A tyrosine on one helix of the TetD protein of transposon Tn10 stood out at this site, touched by a strand, a loop and the helix of a 64-residue minibinder. Nothing was measured at the bench: all structures and effects on binding were computed.

Target sequence: MKWLKQLSQVIDYIENNLDGVISYDEAAKIACCSTYYFQRIFSYVTGITLSEYIRRRRMTKAAFELETTNKKVMDIGLKYGYKSPTAFNRAFQSVHGVSPIAARAQGTTLNTYPPISFSISVIGGENMRYRIETKETIRIVGVRTALQEDMEWLTV

Starting binder: HPEPPKVKIVPKNDGNGIRTINVTVEQNGKKIEFQIIVEGFSEKDPELPEADKTRLALLIRESL

Predicted starting complex, target first:
């Protein structure tokens, strides 16, 4: 499904740029949407806002670097786009519940927030087609544009 | 002027970080039902304004 492939490409764009600049306008271009519409659709489909997805992914990668390297806490914060130690500490505590220094010192197990992935499973089958041929009315709930007619949805 | 497709979109969180979007599309007496499976860390079940749902339904239809 082409649209879902575009969403997966947005996730790839984000994941490849967690330690760099992430542009919401660029993400929306990949999805062939306006930036405003894309952010709403991303939240609806994924169940998390674009900004919160990025933040949790960055803080997950930051936690890994704190545990596996001797890099300064400030340098890790700068890597993931936090220009002040206060902003980095606040974001890290919001995601992990502890400060970056405490996490490094204590070796605390931290929550891991994996990348989002999409797949599709076809469920609809012959029974649904058979029921359509033998049933009267279908009503589609909640789908209309200014340029489109109301849709009906089959109920059984 | 072809007959417009009938689309129903039902998202649901399973409480285990998996979100499913159940999609049903009917057009010309044919019905297709499928799930979009979203793996990761879904926390919310946000609402979408009707206009945005309609645009999403068009995107889904064009992908079929």
């Amino acid at each position: 499904m082409k649209w879902l492939k575009q969403l997966s490409q947005v996730i790839d764009y984000i994941e490849n740029n967690l330690d760099g600049v992430i542009s919401y306008d660029e993400a929306a271009k990949i999805a062939c949407c306006s930036t405003y519409y894309f952010q709403r659709i991303f939240s609806y489909v994924t169940g998390i806002t674009l900004s919160e997805y990025i933040r949790r992914r960055r803080m997950t990668k930051a936690a890994f670097e704190l545990e596996t390297t001797n890099k300064k806490v400030m340098d890790i914060g700068l890597k993931y786009g936090y220009k002040s130690p206060t902003a980095f500490n606040r974001a890290f505590q919001s995601v992990h519940g502890v400060s970056p220094i405490a996490a490094r010192a204590q070796g605390t197990t931290l929550n891991t927030y994996p990348p989002i992935s999409f797949s599709i499973s076809v469920i609809g089958g012959e029974n649904m087609r058979y029921r359509i041929e033998t049933k009267e009315t279908i009503r589609i709930v909640g789908v209309r544009t200014a340029l489109q007619e109301d849709m009906e949805w089959l109920t059984v | 002027h072809p007959e417009p497709p009938k689309v129903k979109i039902v998202p649901k969180n399973d409480g285990n970080g998996i979100r499913t979007i159940n999609v049903t599309v009917e057009q010309n007496g044919k019905k297709i039902e499928f799930q979009i499976i979203v793996e990761g860390f879904s926390e919310k079940d946000p609402e979408l304004p009707e206009a945005d749902k309609t645009r999403l339904a068009l995107l889904i239809r064009e992908s079929l």

That tyrosine was the target's Tyr44. Nearby, the binder's third strand paired with the target strand beginning at Ser117, the following binder loop crossed the target's Gly47, and the binder helix reached the target's Trp3. Each mutant was compared with its parent, the best design up to that point.

## Mutant 1: positions 19 and 46

As long as it carried serine in place of Arg19 and glutamine in place of Pro46, the binder was predicted to fall far short of its parent. Arg19, on the second strand, had hydrogen-bonded to the target backbone at Tyr44 and Val45, while the loop residue Pro46 had rested on the target's Ser43. No reliable bound arrangement emerged, and the two replacements could not be judged separately.

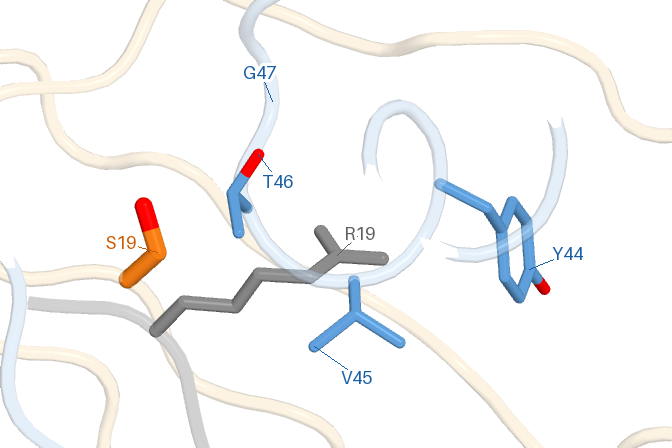
Serine (orange) in place of Arg19 (gray), with the target's Tyr44, Val45, Thr46 and Gly47 in blue. These views use one predicted model apiece and draw its polar contacts as dashes; the discussion ignores those that don't recur across predictions.

## Mutant 2: position 36

Histidine in place of Ile36 weakened predicted affinity. The isoleucine, on the third strand, had touched the target's Leu4. Histidine met the target's Phe118 and Ile120 instead, the binder shifted, and its Glu39 lost a side-chain hydrogen bond with the target's Ser117. A polar ring probably suited this greasy patch poorly.

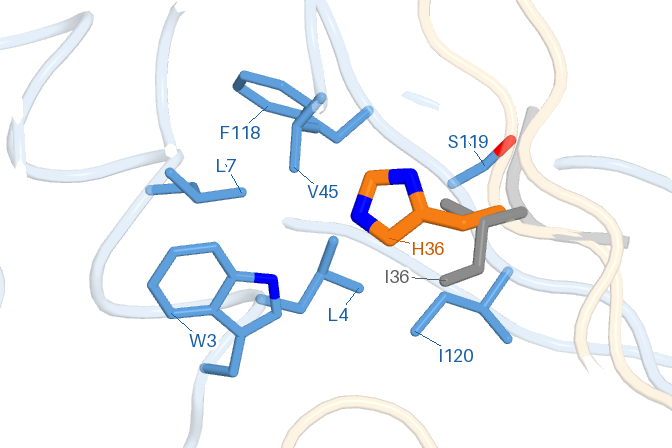
Histidine in place of Ile36 near the target's Leu4, Phe118 and Ile120, with the old binder overlaid on the new pose.

## Mutant 3: positions 7 and 41

Due to glutamate in place of Val7 and leucine in place of Phe41, the modelled interaction was severely undermined. Val7 had made no lasting target contact, whereas Phe41 had nestled among the target's Ile48, Tyr53, Arg56, Arg57, Tyr113 and Pro114. The mutant could not be placed with confidence. Leucine may have underfilled that pocket, or the new charge may have disturbed the binder's first strand.

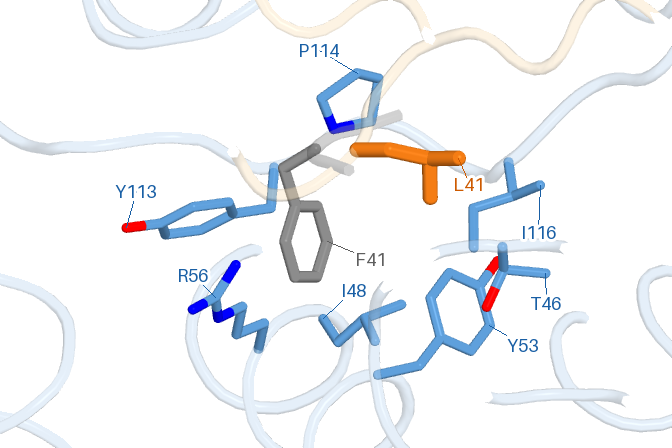
Leucine in place of Phe41, among the target's Ile48, Tyr53, Arg56, Tyr113 and Pro114.

## Mutant 4: positions 21 and 30

With leucine in place of Ile21 and arginine in place of Lys30 included, the binder was expected to outbind its parent. Ile21, on the second strand, had touched the target's Val45; leucine reached Tyr44 as well, although the binder's Pro11 lost contact with that ring. Arg30 only grazed the target's Glu126, where lysine had made no consistent contact. This comparison could not divide the credit, and both replacements were carried forward.

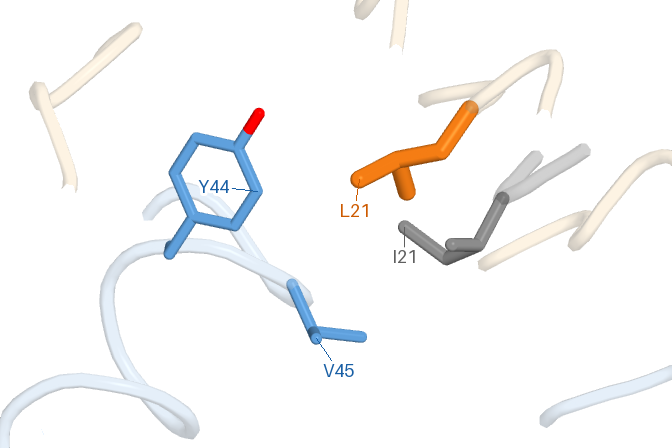
Leucine in place of Ile21, beside the target's Tyr44 and Val45.

## Mutant 5: position 63

Arginine in place of Ser63 sharply weakened predicted affinity. At the end of the binder helix, serine had hydrogen-bonded to the target backbone at Trp3 and touched Leu4. Arginine lay against the target's Trp3 and bonded to its Gln6, but the binder's Glu43 lost its backbone bond to the target's Gly47. Accommodating the long side chain may have unsettled the binder elsewhere.

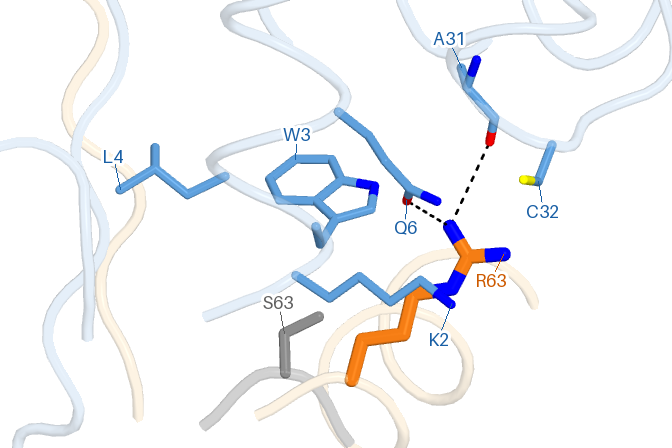
Arginine in place of Ser63, near the target's Trp3, Leu4 and Gln6.

## Mutant 6: position 19

Due to alanine in place of Arg19, the computed interaction was badly undermined, and no dependable complex was obtained. Arginine had lain across the target's Thr46 and Gly47 while bonding to the backbone of Tyr44 and Val45. Carbonyl groups at the end of a helix welcome a positively charged hydrogen-bond donor, a role that a methyl group presumably left vacant.

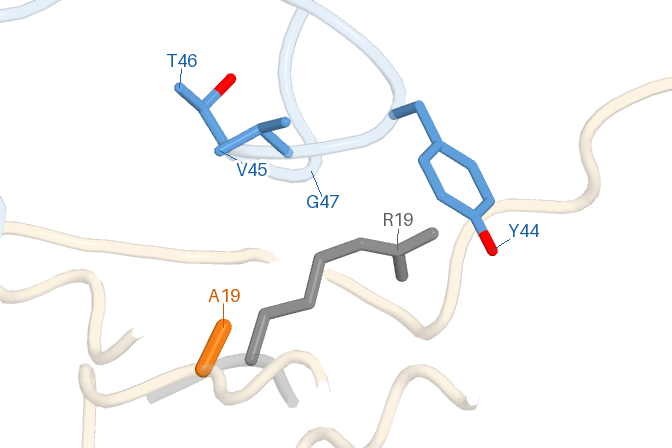
Alanine in place of Arg19, beside the target's Tyr44 through Gly47.

## Mutant 7: position 39

As long as it had phenylalanine in place of Glu39, the binder was predicted to outbind its parent. The backbone hydrogen bond to the target's Ser117 remained, and the ring now covered both Ser117 and Ser119. The binder's Glu33, Ser42 and Leu48 also gained contacts, while its Phe34 lost one. The small serines probably left room for a flat ring to lie over the target strand. This mutant became the parent.

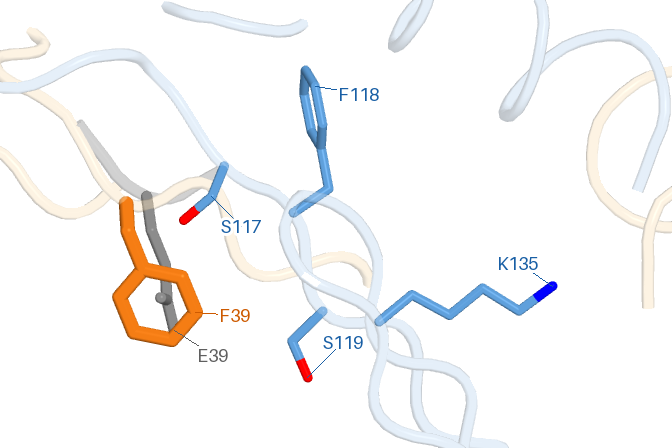
Phenylalanine in place of Glu39, with the target's Ser117, Phe118 and Ser119.

## Mutant 8: positions 3 and 19

Isoleucine in place of Glu3, together with asparagine in place of Arg19, greatly weakened predicted affinity and left the binding mode uncertain. Glu3 had held no regular contact with the target. Its replacement was not tested alone, but the alanine result pointed to position 19: asparagine can donate hydrogen bonds, yet it is uncharged and was probably too short to reach the target backbone.

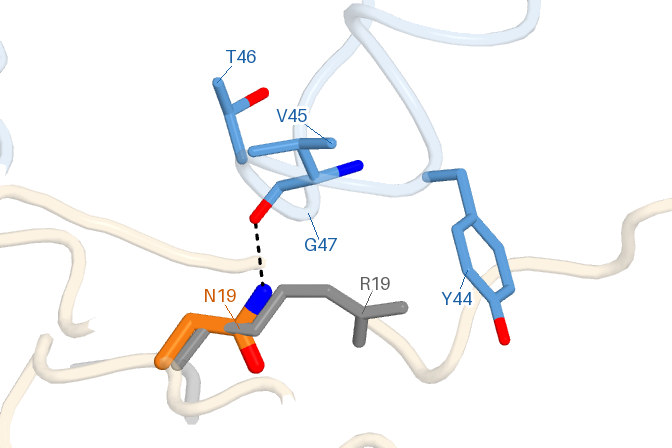
Asparagine in place of Arg19, beside the target's Tyr44 through Gly47.

## Mutant 9: position 32

With serine in place of Ile32, the modelled interaction was essentially undisturbed. Isoleucine had touched the target's Met128, and serine found no lasting partner. The binder's Lys31 and Glu33 also lost contacts with the target's Glu126 and Gly124, respectively. This end of the strand pairing apparently contributed little. The parent was retained.

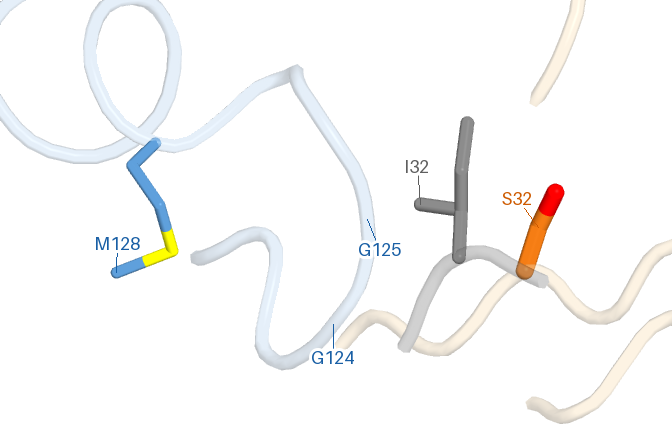
Serine in place of Ile32, near the target's Gly124, Gly125 and Met128.

## Mutant 10: position 37

As long as it carried leucine in place of Ile37, the binder was expected to underperform its parent. Both residues made the same backbone bond to the target's Ser119, and small contact changes elsewhere did not explain the loss. Isoleucine, which branches next to the backbone, may simply have supported the strand better.

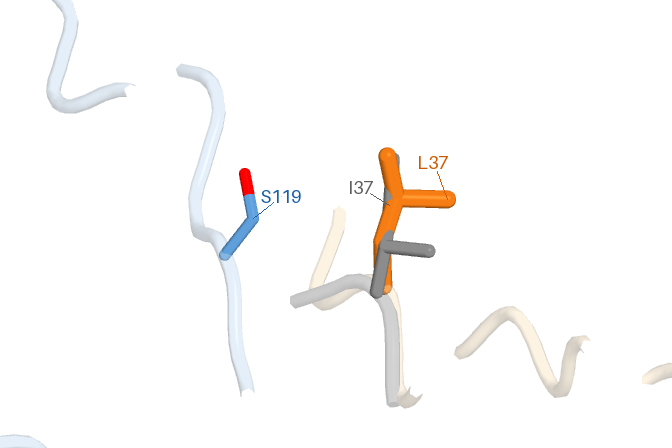
Leucine in place of Ile37, with the target's Ser119.

## Mutant 11: position 22

Valine in place of Asn22 left predicted affinity about as it was. Either side chain merely brushed the target's Ile123 from the second strand, so a more hydrophobic one probably had little to bury. New contacts by the binder's Glu33 and Phe34 brought no clear benefit, and the replacement was not kept.

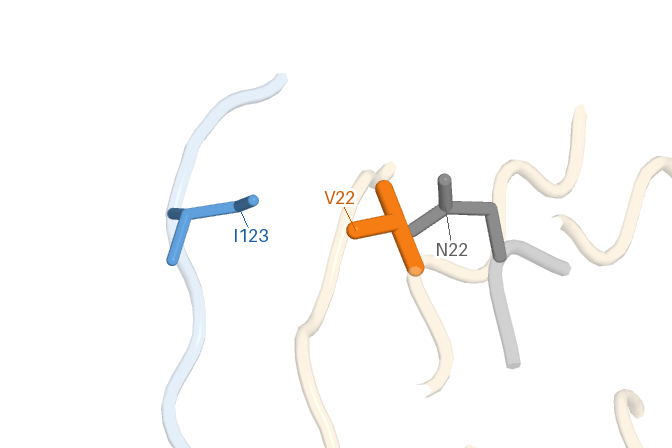
Valine in place of Asn22, near the target's Ile123.

## Mutant 12: positions 1 and 60

With lysine in place of His1 and threonine in place of Ile60, the computed interaction was largely undisturbed. Position 1 had no steady partner in either design. Ile60, on the binder helix, had pressed against the target's Trp3 and Leu4, which threonine only skimmed. Looser packing here seemed tolerable, at least in this pairing, and the parent stayed.

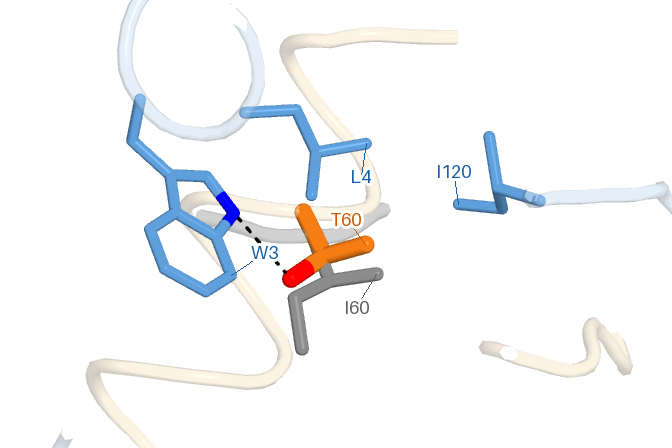
Threonine in place of Ile60, near the target's Trp3, Leu4 and Ile120.

## Mutant 13: position 21

As long as threonine stood in place of Leu21, the binder was predicted to trail its parent by a wide margin. Leucine had covered the target's Tyr44 and Val45, whereas threonine kept hold of neither. Shorter and partly polar, it probably left an important hydrophobic patch uncovered.

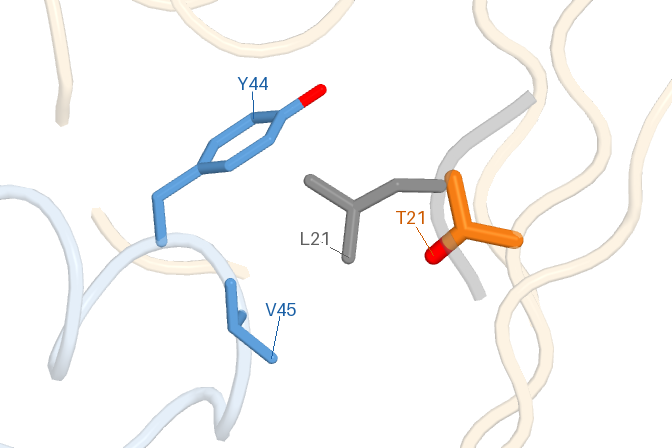
Threonine in place of Leu21, with the target's Tyr44 and Val45.

## Mutant 14: position 30

Lysine in place of Arg30 left predicted affinity much the same. Lysine lay against the target's Glu126, which arginine had only grazed, but either positive residue seemed to serve. This reversal suggested that Leu21 had supplied the gain in mutant 4. Arg30 remained in the parent.

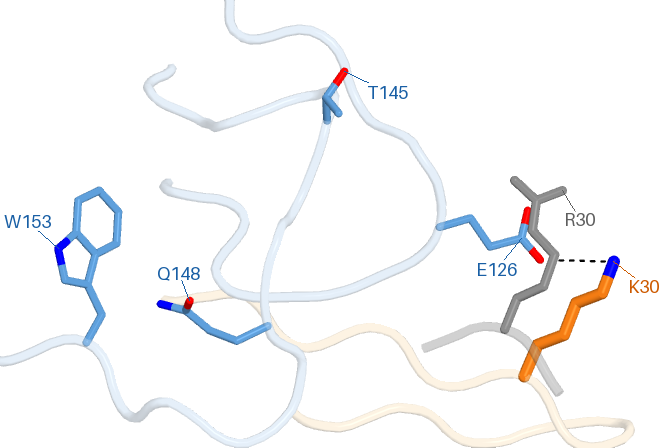
Lysine in place of Arg30, with the target's Glu126, Thr145, Gln148 and Trp153.

## Mutant 15: position 40

Due to tyrosine in place of Gly40, the modelled interaction was strongly undermined. This loop glycine had scarcely met the target's Ile116. Tyrosine reached that residue along with the target's Ile48, Tyr53 and Tyr113, but the binder's Phe41 lost its hold on Ile48 and Tyr53. The new ring apparently competed with its neighbor for an already occupied pocket.

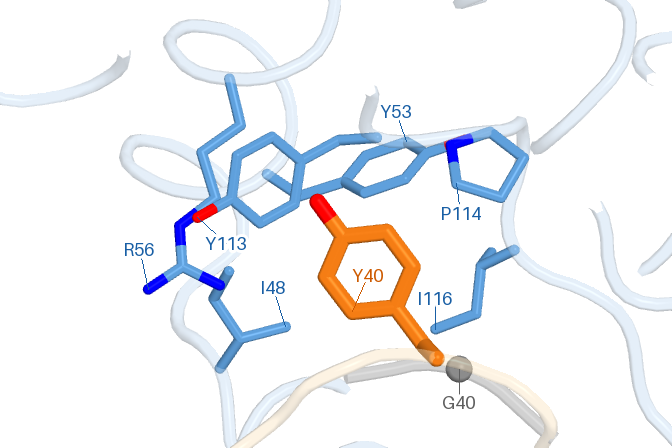
Tyrosine in place of Gly40, among the target's Ile48, Tyr53, Tyr113 and Ile116.

## Mutant 16: position 34

With asparagine in place of Phe34 included, the binder was expected to track its parent closely. Both residues made only glancing contact with the target's Ser121, Val122 and Ile123, so the aromatic ring was probably doing little at the interface. The replacement was not carried forward.

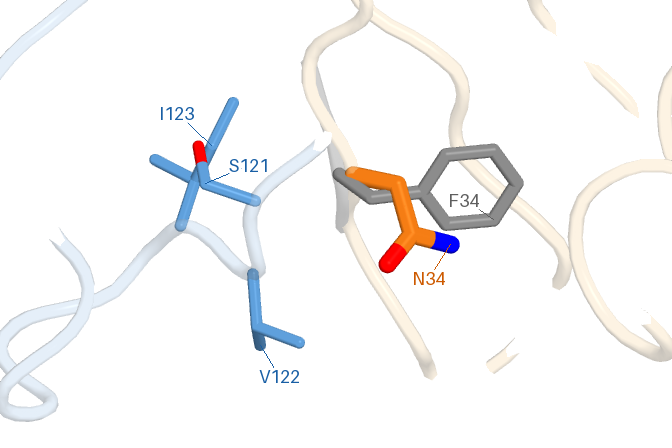
Asparagine in place of Phe34 near the target's Ser121, Val122 and Ile123, with the old binder overlaid on the new pose.

## Mutant 17: position 43

Alanine in place of Glu43 greatly weakened predicted affinity. Glutamate had formed a salt bridge with the target's Arg56 and a backbone hydrogen bond with its Gly47. Alanine kept neither, and the binder's Pro46 came away from the target's Tyr44. Since even the backbone bond vanished, the charge pair probably helped position the loop.

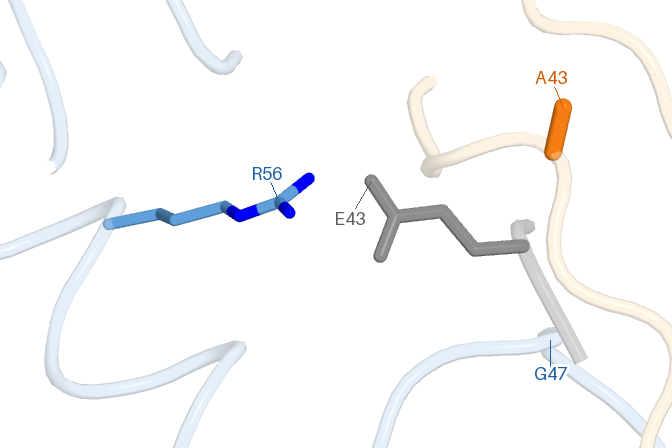
Alanine in place of Glu43, with the target's Gly47 and Arg56.

## Mutant 18: position 36

Due to leucine in place of Ile36, the computed interaction was reinforced. In this parent, isoleucine had rested on the target's Ile120. Leucine engaged the target's Leu4 and Phe118, while the binder's Ile60 picked up Ile120 and its Lys31 settled against the target's Glu126. Histidine had also reached Phe118, so the benefit probably depended on both shape and nonpolar character. Leu36 was kept.

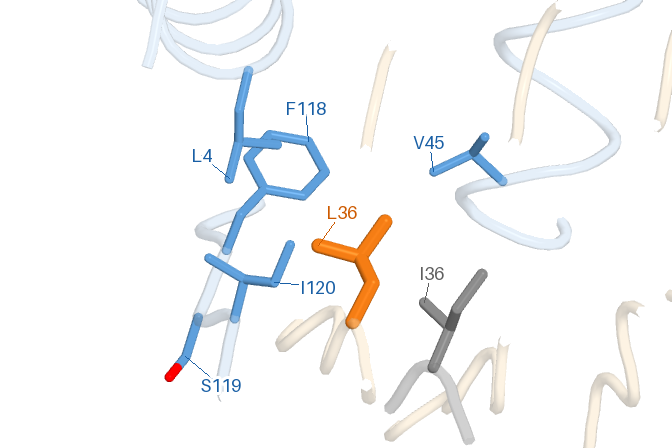
Leucine in place of Ile36, among the target's Leu4, Val45, Phe118 and Ile120.

## Mutant 19: position 55

Carrying glutamine in place of Arg55, the binder was predicted to stay about level with its parent. Arginine had leaned from the binder helix onto the target's Tyr37, which glutamine hardly reached, and the binder's Asp52 lost its salt bridge to the target's Arg40. These contacts may have mattered little, or been offset as the binder's Pro11 regained the target's Tyr44. The parent was retained.

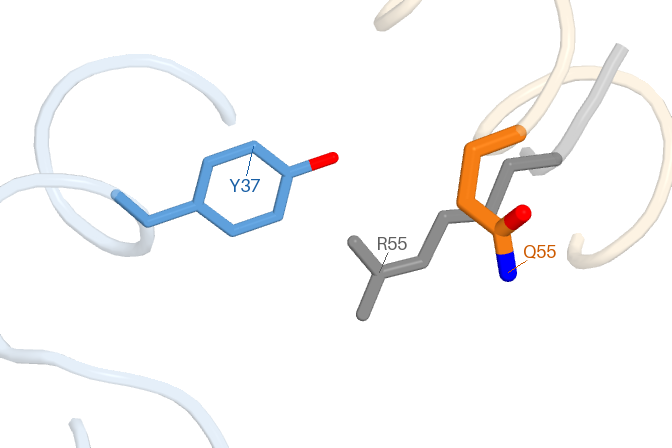
Glutamine in place of Arg55, beside the target's Tyr37.

## What the target asked of a binder

The best design of the series: HPEPPKVKIVPKNDGNGIRTLNVTVEQNGRKIEFQLIVFGFSEKDPELPEADKTRLALLIRESL

It differed from the start by Leu21, Arg30, Leu36 and Phe39, and was predicted to bind far better, through a confidently modelled interface.

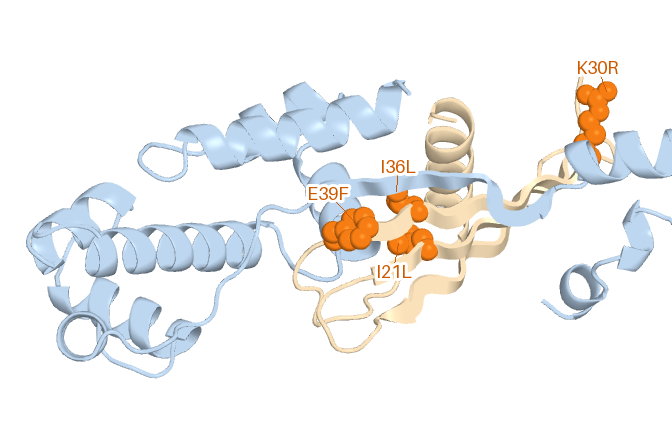
The whole final complex, with the target in pale blue, the binder in pale orange and the side chains that differ from the start as orange spheres.

The predictions favored a binder that gripped the end of the target helix around Tyr44 and the loop after it. On the binder, that meant arginine at 19 to bond to the target backbone, leucine at 21 to cover the target's Tyr44 and Val45, and glutamate at 43 to pair with the target's Arg56. The binder's Phe41 filled the adjoining pocket, though it was never replaced alone, and glycine at 40 appeared to leave it room.

Along the binder's pairing strand, the predictions favored leucine at 36, isoleucine at 37 and phenylalanine at 39. Leucine and isoleucine were thus ranked in opposite order at adjacent positions. Binder positions 22, 30, 32, 34 and 55 tolerated the replacements tried, as did 1 and 60 together.

The choices to avoid, by these models, were shortening the binder's Arg19, stripping the carboxylate from its Glu43, placing polar residues at 21 or 36, and adding bulk at 40 or 63, where new contacts came at the expense of existing ones.